The site on this archaeal HTH cro/C1-type domain-containing protein posed a mixed chemical problem. Its largely helical surface set aromatic and aliphatic side chains among charged ones, so a binder had to cover nonpolar patches without stranding charges away from water.

Target sequence: MSASNSEDATTLIRRSLERELGLLEMKKRLTQEQIKEFERQYGMDSTEFIKRFEAGKLGDSQDCFEWWGLLRGLGAIEKEIKKARAVLFS

Starting nanobody (VHH): QVQLQESGGGLVQAGGSLRLSCAASGRTDDDLIMGWFRKAPGKEREFVAAISFADGSIYYADSVKGRFAFSRDNAKNTVYLQMNSLKPEDTAVYYCVAIRFEPRSPLSLKRDTYWGQGTQVTVSS

All structures and binding effects here were computed, not measured, and may be mistaken. Numbering runs sequentially along each chain and follows no antibody scheme. Every mutation was made in the binder, on the best design so far, called the template.

## Candidate 1: S108L and L109K

S108L and L109K in CDR3 were together predicted to be neutral. The starting nanobody could not be placed reliably on the target, so there were no old contacts to compare. L108 lay against target E66 and L70, while K109 found no consistent partner. The starting design remained the template.

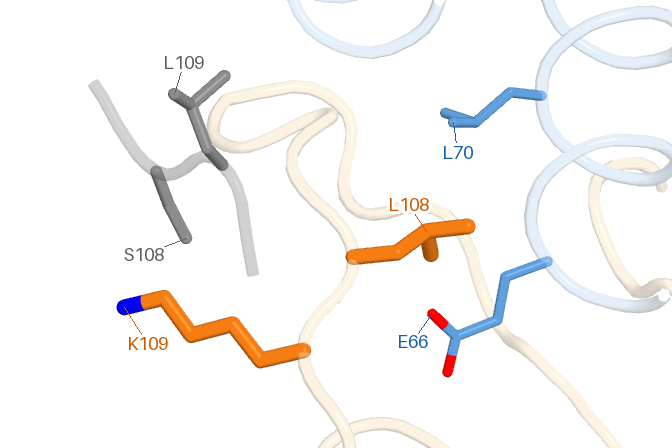
S108L and L109K near target E66 and L70, with the old binder laid onto the new pose, old side chains in gray, new ones in orange and target residues in blue. Each close-up shows one of several predicted models, with close polar atoms joined by dashes; the text follows the consensus of the predictions, so the two can differ.

## Candidate 2: A50E and Y59T

The CDR2 pair A50E and Y59T was predicted to be deleterious. Neither this candidate nor the template had a dependable pose, so contacts could not explain the decline.

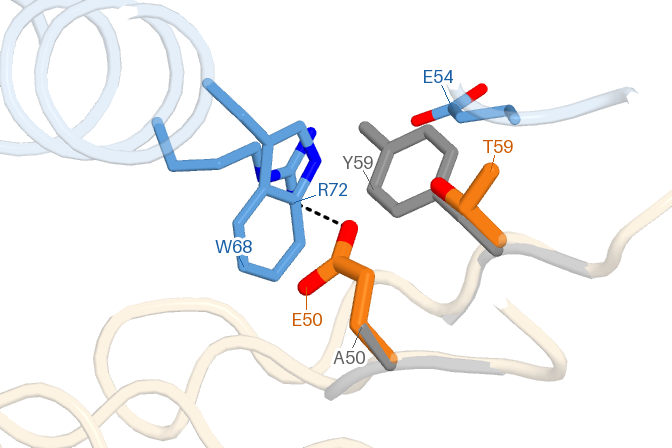
A50E and Y59T near target E54, W68 and R72, with the old binder laid onto the new pose.

## Candidate 3: I99L and F101V

With I99L and F101V in CDR3, the nanobody was expected to be a far stronger binder. A defined pose emerged, with L99 against target F65 and E66, and V101 against target L70. Both positions stayed hydrophobic, which suggested a better fit of shape, although the effects of moving a branch and removing a ring could not be separated. This became the template.

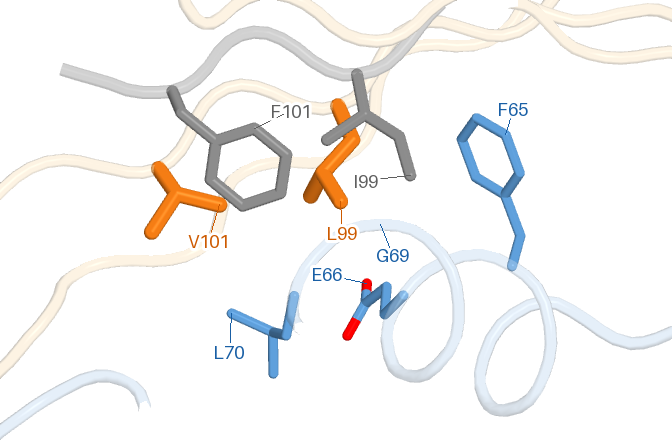
I99L and F101V beside target F65, E66, G69 and L70.

## Candidate 4: Y59H and R111G

Combining Y59H in CDR2 with R111G in CDR3 was predicted to be severely damaging. Y59 had rested on target E54, W68 and R72. R111 had hydrogen-bonded to target Q34, formed a salt bridge with E66 and lain against F38 and L70. Afterwards, no reliable pose remained. Glycine could replace neither arginine's charge nor its long carbon chain, a plausible cause, though the histidine may have contributed.

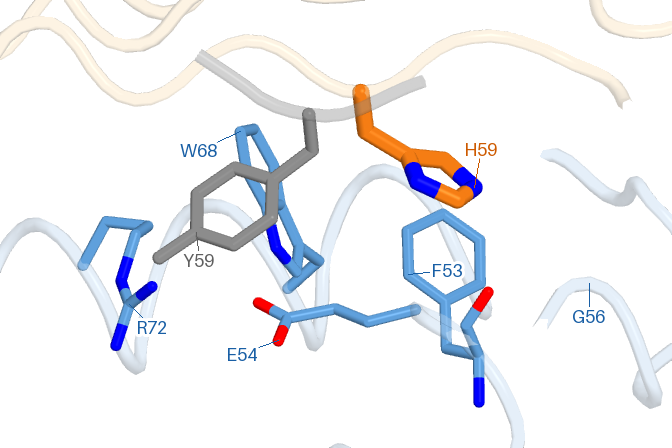
Y59H beside target F53, E54, W68 and R72.

## Candidate 5: Y59F and S105T

Y59F in CDR2 and S105T in CDR3 were predicted to be tolerated, leaving the template unchanged. F59 kept target E54 and W68 and exchanged R72 for F53, suggesting that the tyrosine hydroxyl was dispensable. Binder position 105 only grazed target L30 with either side chain.

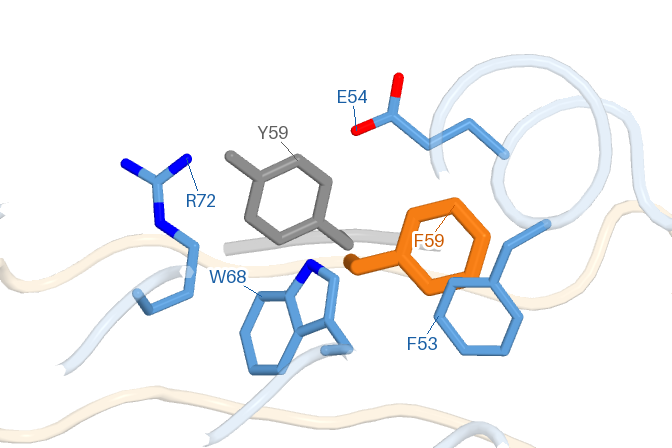
Y59F among target F53, E54, W68 and R72.

## Candidate 6: I33A

The CDR1 mutation I33A was predicted to be beneficial. Isoleucine had touched target F65, W68 and G69, whereas alanine reached only F65. However, binder L32 now met target G69 and L70, and binder S52 met W68. Trimming the side chain may have let its neighbours settle onto the helix, outweighing a lost salt bridge from binder D31 to target K27 and a lost contact from binder V101 to target L70. I33A was carried forward.

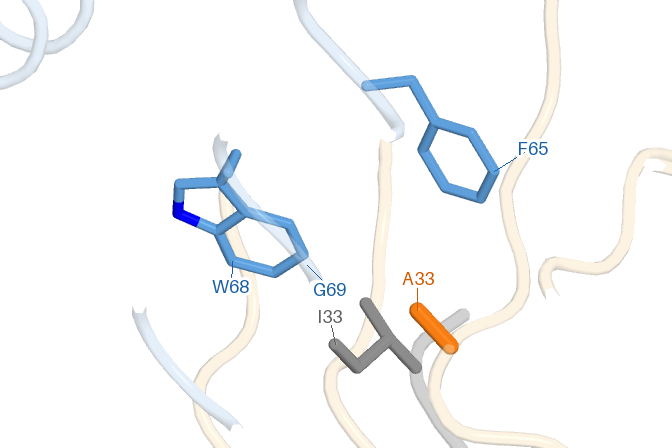
I33A beside target F65, W68 and G69.

## Candidate 7: S52D and L109D

S52D in CDR2 with L109D in CDR3 was expected to give a much weaker binder. S52 had sat against target W68 and R72, while L109 had covered target L30 and Q34 and hydrogen-bonded to Q34 through its backbone. The candidate could no longer be placed with confidence. Stripping water from carboxylates at these partly nonpolar spots was probably costly, but neither mutation was tested alone.

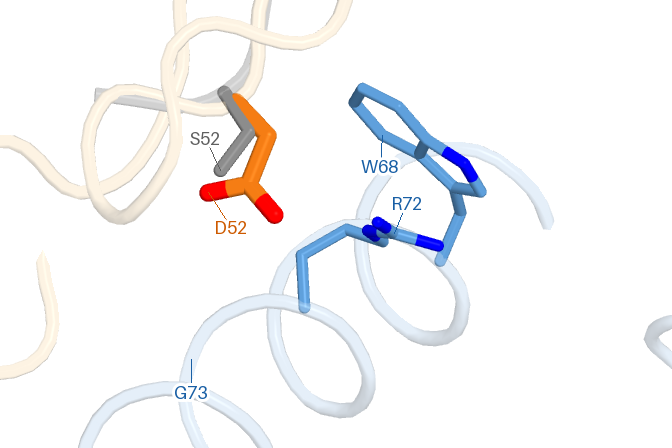
S52D near target W68, R72 and G73, with the variant laid onto the earlier pose.

## Candidate 8: L109I

On its own, L109I in CDR3 was predicted to be damaging. Isoleucine still touched target L30 but lost both the packing and the backbone hydrogen bond with Q34, and contacts shifted elsewhere too. Since the two side chains are isomers, branching next to the backbone probably fitted this spot less well.

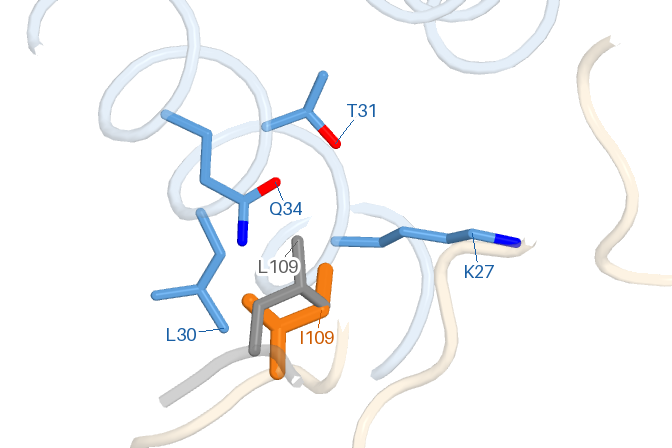
L109I beside target K27, L30, T31 and Q34.

## Candidate 9: A54L

A54L in CDR2 was expected to make a weaker binder. Alanine had only brushed target R72, G73 and A76, and leucine made fuller contact with the latter two. Elsewhere, binder L32 left target G69 and binder E46 moved away from the like-charged target D60. These mixed changes did not clearly explain the outcome.

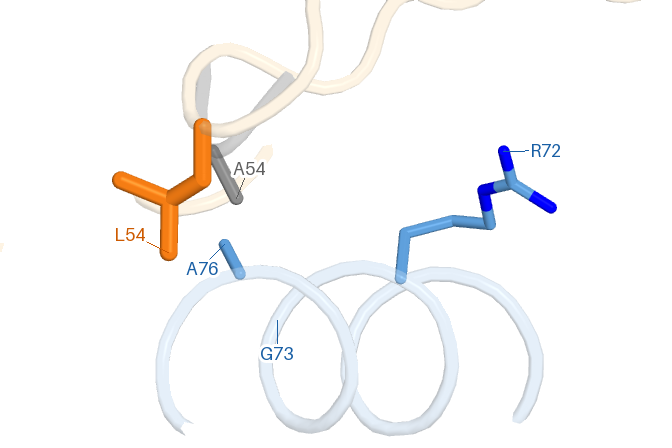
A54L beside target R72, G73 and A76.

## Candidate 10: L32Y and P106E

Together, L32Y in CDR1 and P106E in CDR3 were predicted to be deleterious. Y32 touched target G73 in place of leucine's G69 and L70. E106 kept the backbone hydrogen bond to target R29 and added contact with M26. The ring may have been too bulky for leucine's place, or losing proline may have loosened CDR3.

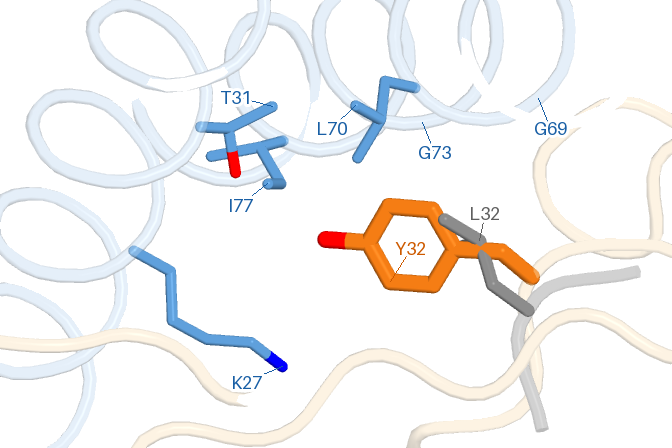
L32Y among target K27, T31, G69, L70, G73 and I77.

## Candidate 11: T113S

The prediction for T113S in CDR3 was neutral. Serine preserved the contact with target Q62 and the hydrogen bond to E66, so threonine's methyl group appeared to add little. The template kept threonine.

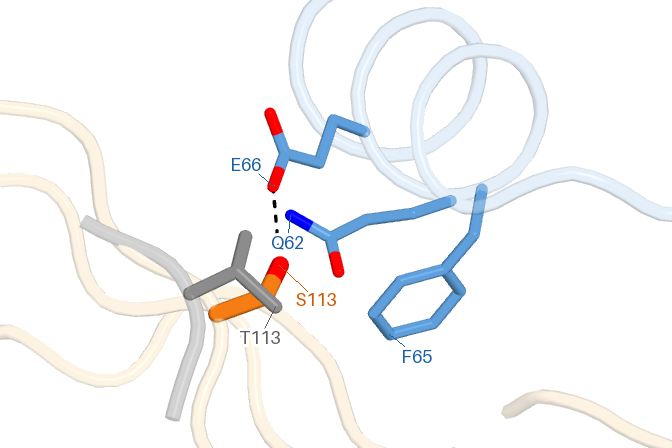
T113S beside target Q62, F65 and E66.

## Candidate 12: S52R and D55E

The CDR2 mutations S52R and D55E were predicted to be tolerated, but were not retained. R52 kept serine's contact with target R72, traded W68 for G73 and hydrogen-bonded to the G69 backbone. E55 preserved aspartate's salt bridge with target R72. Binder L32 lost target G69 and L70, which may have offset any gain.

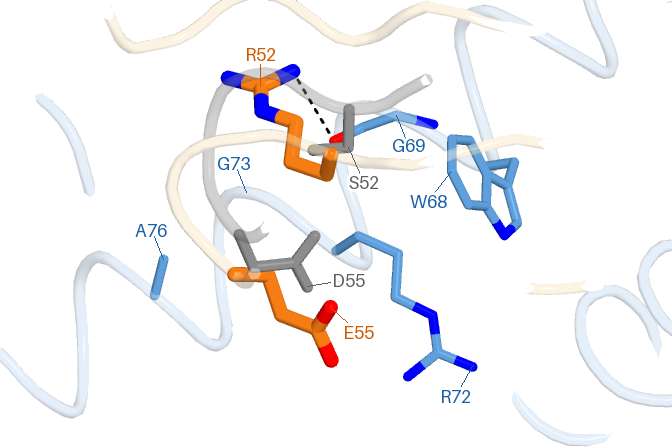
S52R and D55E beside target W68, G69, R72, G73 and A76.

## Candidate 13: S52I and A54L

Pairing S52I with A54L in CDR2 was predicted to be advantageous. I52 met target W68 and R72 as serine had, but offered more nonpolar surface to the indole ring and the arginine's carbon chain. Where alanine had made only glancing contact, L54 reached target A76, I77 and E80. Because A54L alone had been unfavorable on the same template, S52I made the difference, perhaps by repositioning the loop. Whether I52 needed the leucine was untested. Both entered the template.

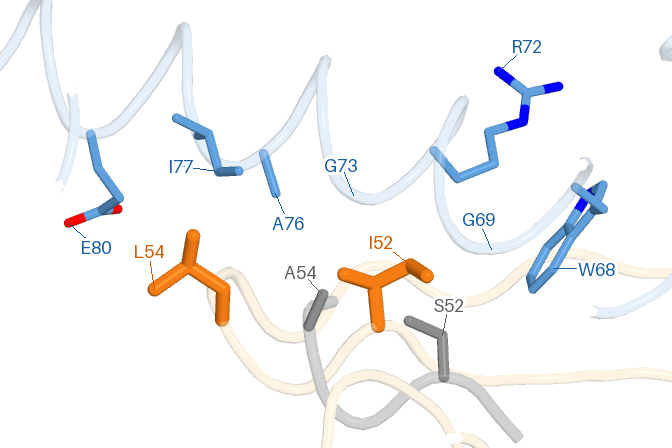
S52I and A54L along target W68, R72, A76, I77 and E80.

## Candidate 14: L109Q and D112N

A weaker binder was expected from L109Q and D112N in CDR3. Glutamine gave up leucine's hold on target L30 and Q34, and N112 lost a marginal contact with target E66. Binder P103 and P106 also lost their partners, suggesting that the disturbance spread along the loop.

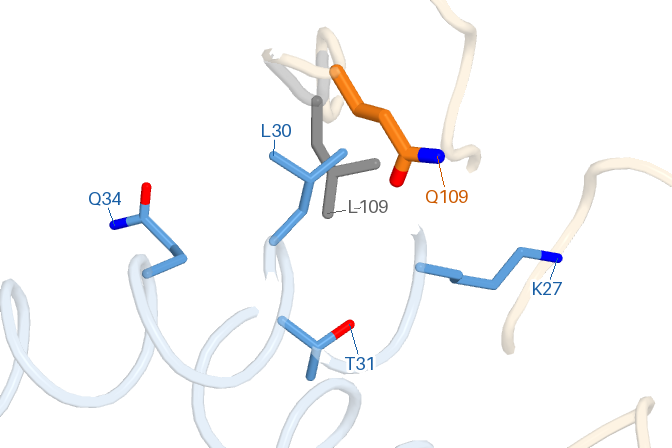
L109Q beside target K27, L30, T31 and Q34.

## Candidate 15: M34V and L109Q

M34V in CDR1 with L109Q in CDR3 was predicted to be deleterious. Binder position 34 had no lasting target contact before or after, whereas Q109 again lost target L30 and Q34. The recurrence pointed to L109Q, although an internal effect of M34V could not be excluded.

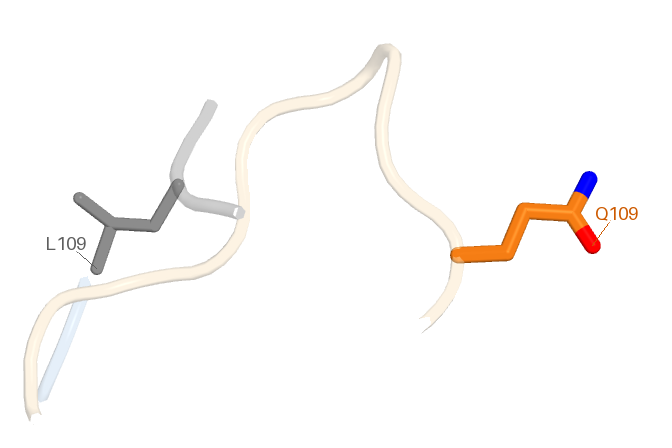
L109Q with the old binder laid onto the new pose and no target residue close enough to draw.

## Candidate 16: P103I

P103I in CDR3 was predicted to be neutral and was not adopted. Isoleucine kept proline's contacts with target M26 and K27 and added L30. The extra packing may have been balanced by a more flexible backbone.

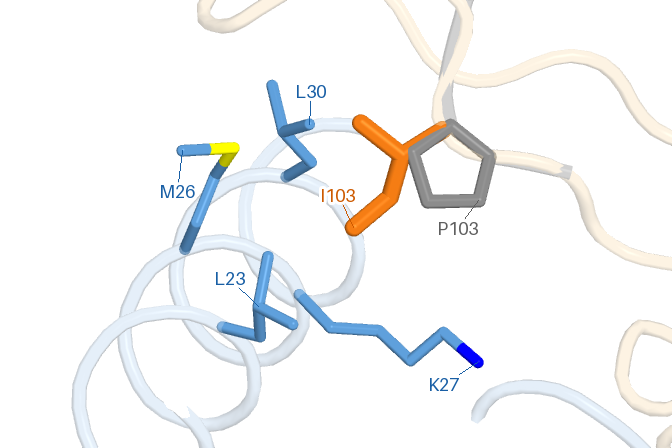
P103I beside target L23, M26, K27 and L30.

## Candidate 17: L32F and L109N

L32F in CDR1 and L109N in CDR3 were jointly predicted to be damaging. F32 lost leucine's contact with target G69, N109 lost target L30 and Q34, and binder P106 no longer hydrogen-bonded to target R29. Either the bulkier ring or the short polar side chain could have been responsible.

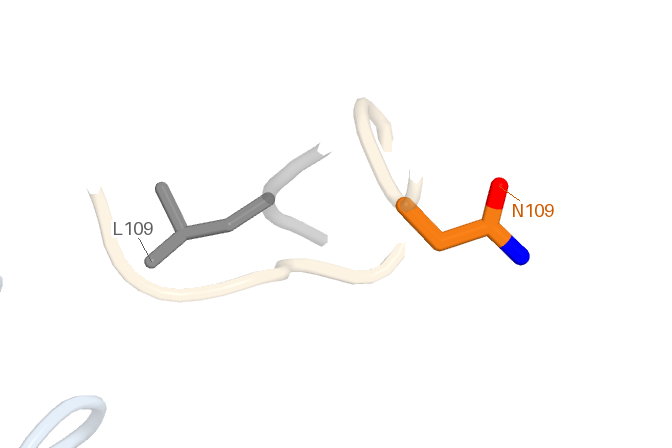
L109N with the old binder laid onto the new pose and no target residue within drawing range.

## The final design

Candidate 13 was the best overall. It carried I33A, S52I, A54L, I99L and F101V, had a confidently modelled interface, and was expected to be a far stronger binder than the starting nanobody.

Final sequence: QVQLQESGGGLVQAGGSLRLSCAASGRTDDDLAMGWFRKAPGKEREFVAAIIFLDGSIYYADSVKGRFAFSRDNAKNTVYLQMNSLKPEDTAVYYCVALRVEPRSPLSLKRDTYWGQGTQVTVSS

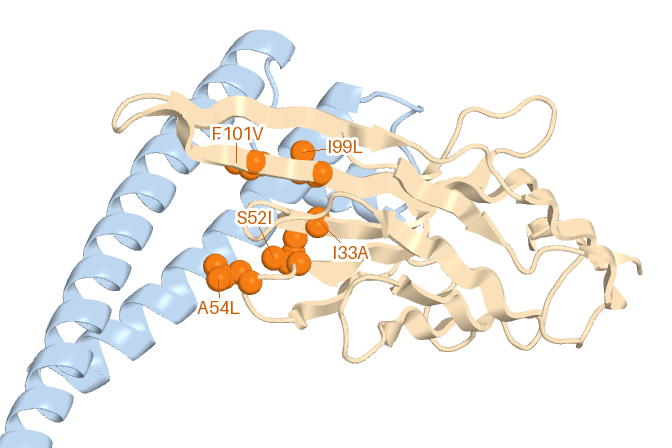
The final complex, with the target in pale blue, the binder in pale orange and side chains that differ from the start as orange spheres.

## What the predictions favored

The predictions favored well-fitted aliphatic side chains along the target helix from F65 to E80: binder L99 and V101, I52 together with L54, and L32 beside a small residue at 33. Binder position 59 accepted tyrosine or phenylalanine against target W68. Framework residues F37 and F47, never varied, also covered the target's aromatic patch.

On the other target helix, L30 and Q34 were best served by leucine at binder position 109, while proline or isoleucine at 103 suited target M26 and K27. Polar support came from binder R111 and a hydroxyl at 113, both facing target E66, and from an acid at binder position 55 near target R72 or K79.

Once a pose was established, every candidate that replaced L109 was predicted to bind more weakly, even with isoleucine. Aromatic rings at binder position 32, acids at 50 or 52 and removal of R111 also looked best avoided, though each was seen only alongside another mutation.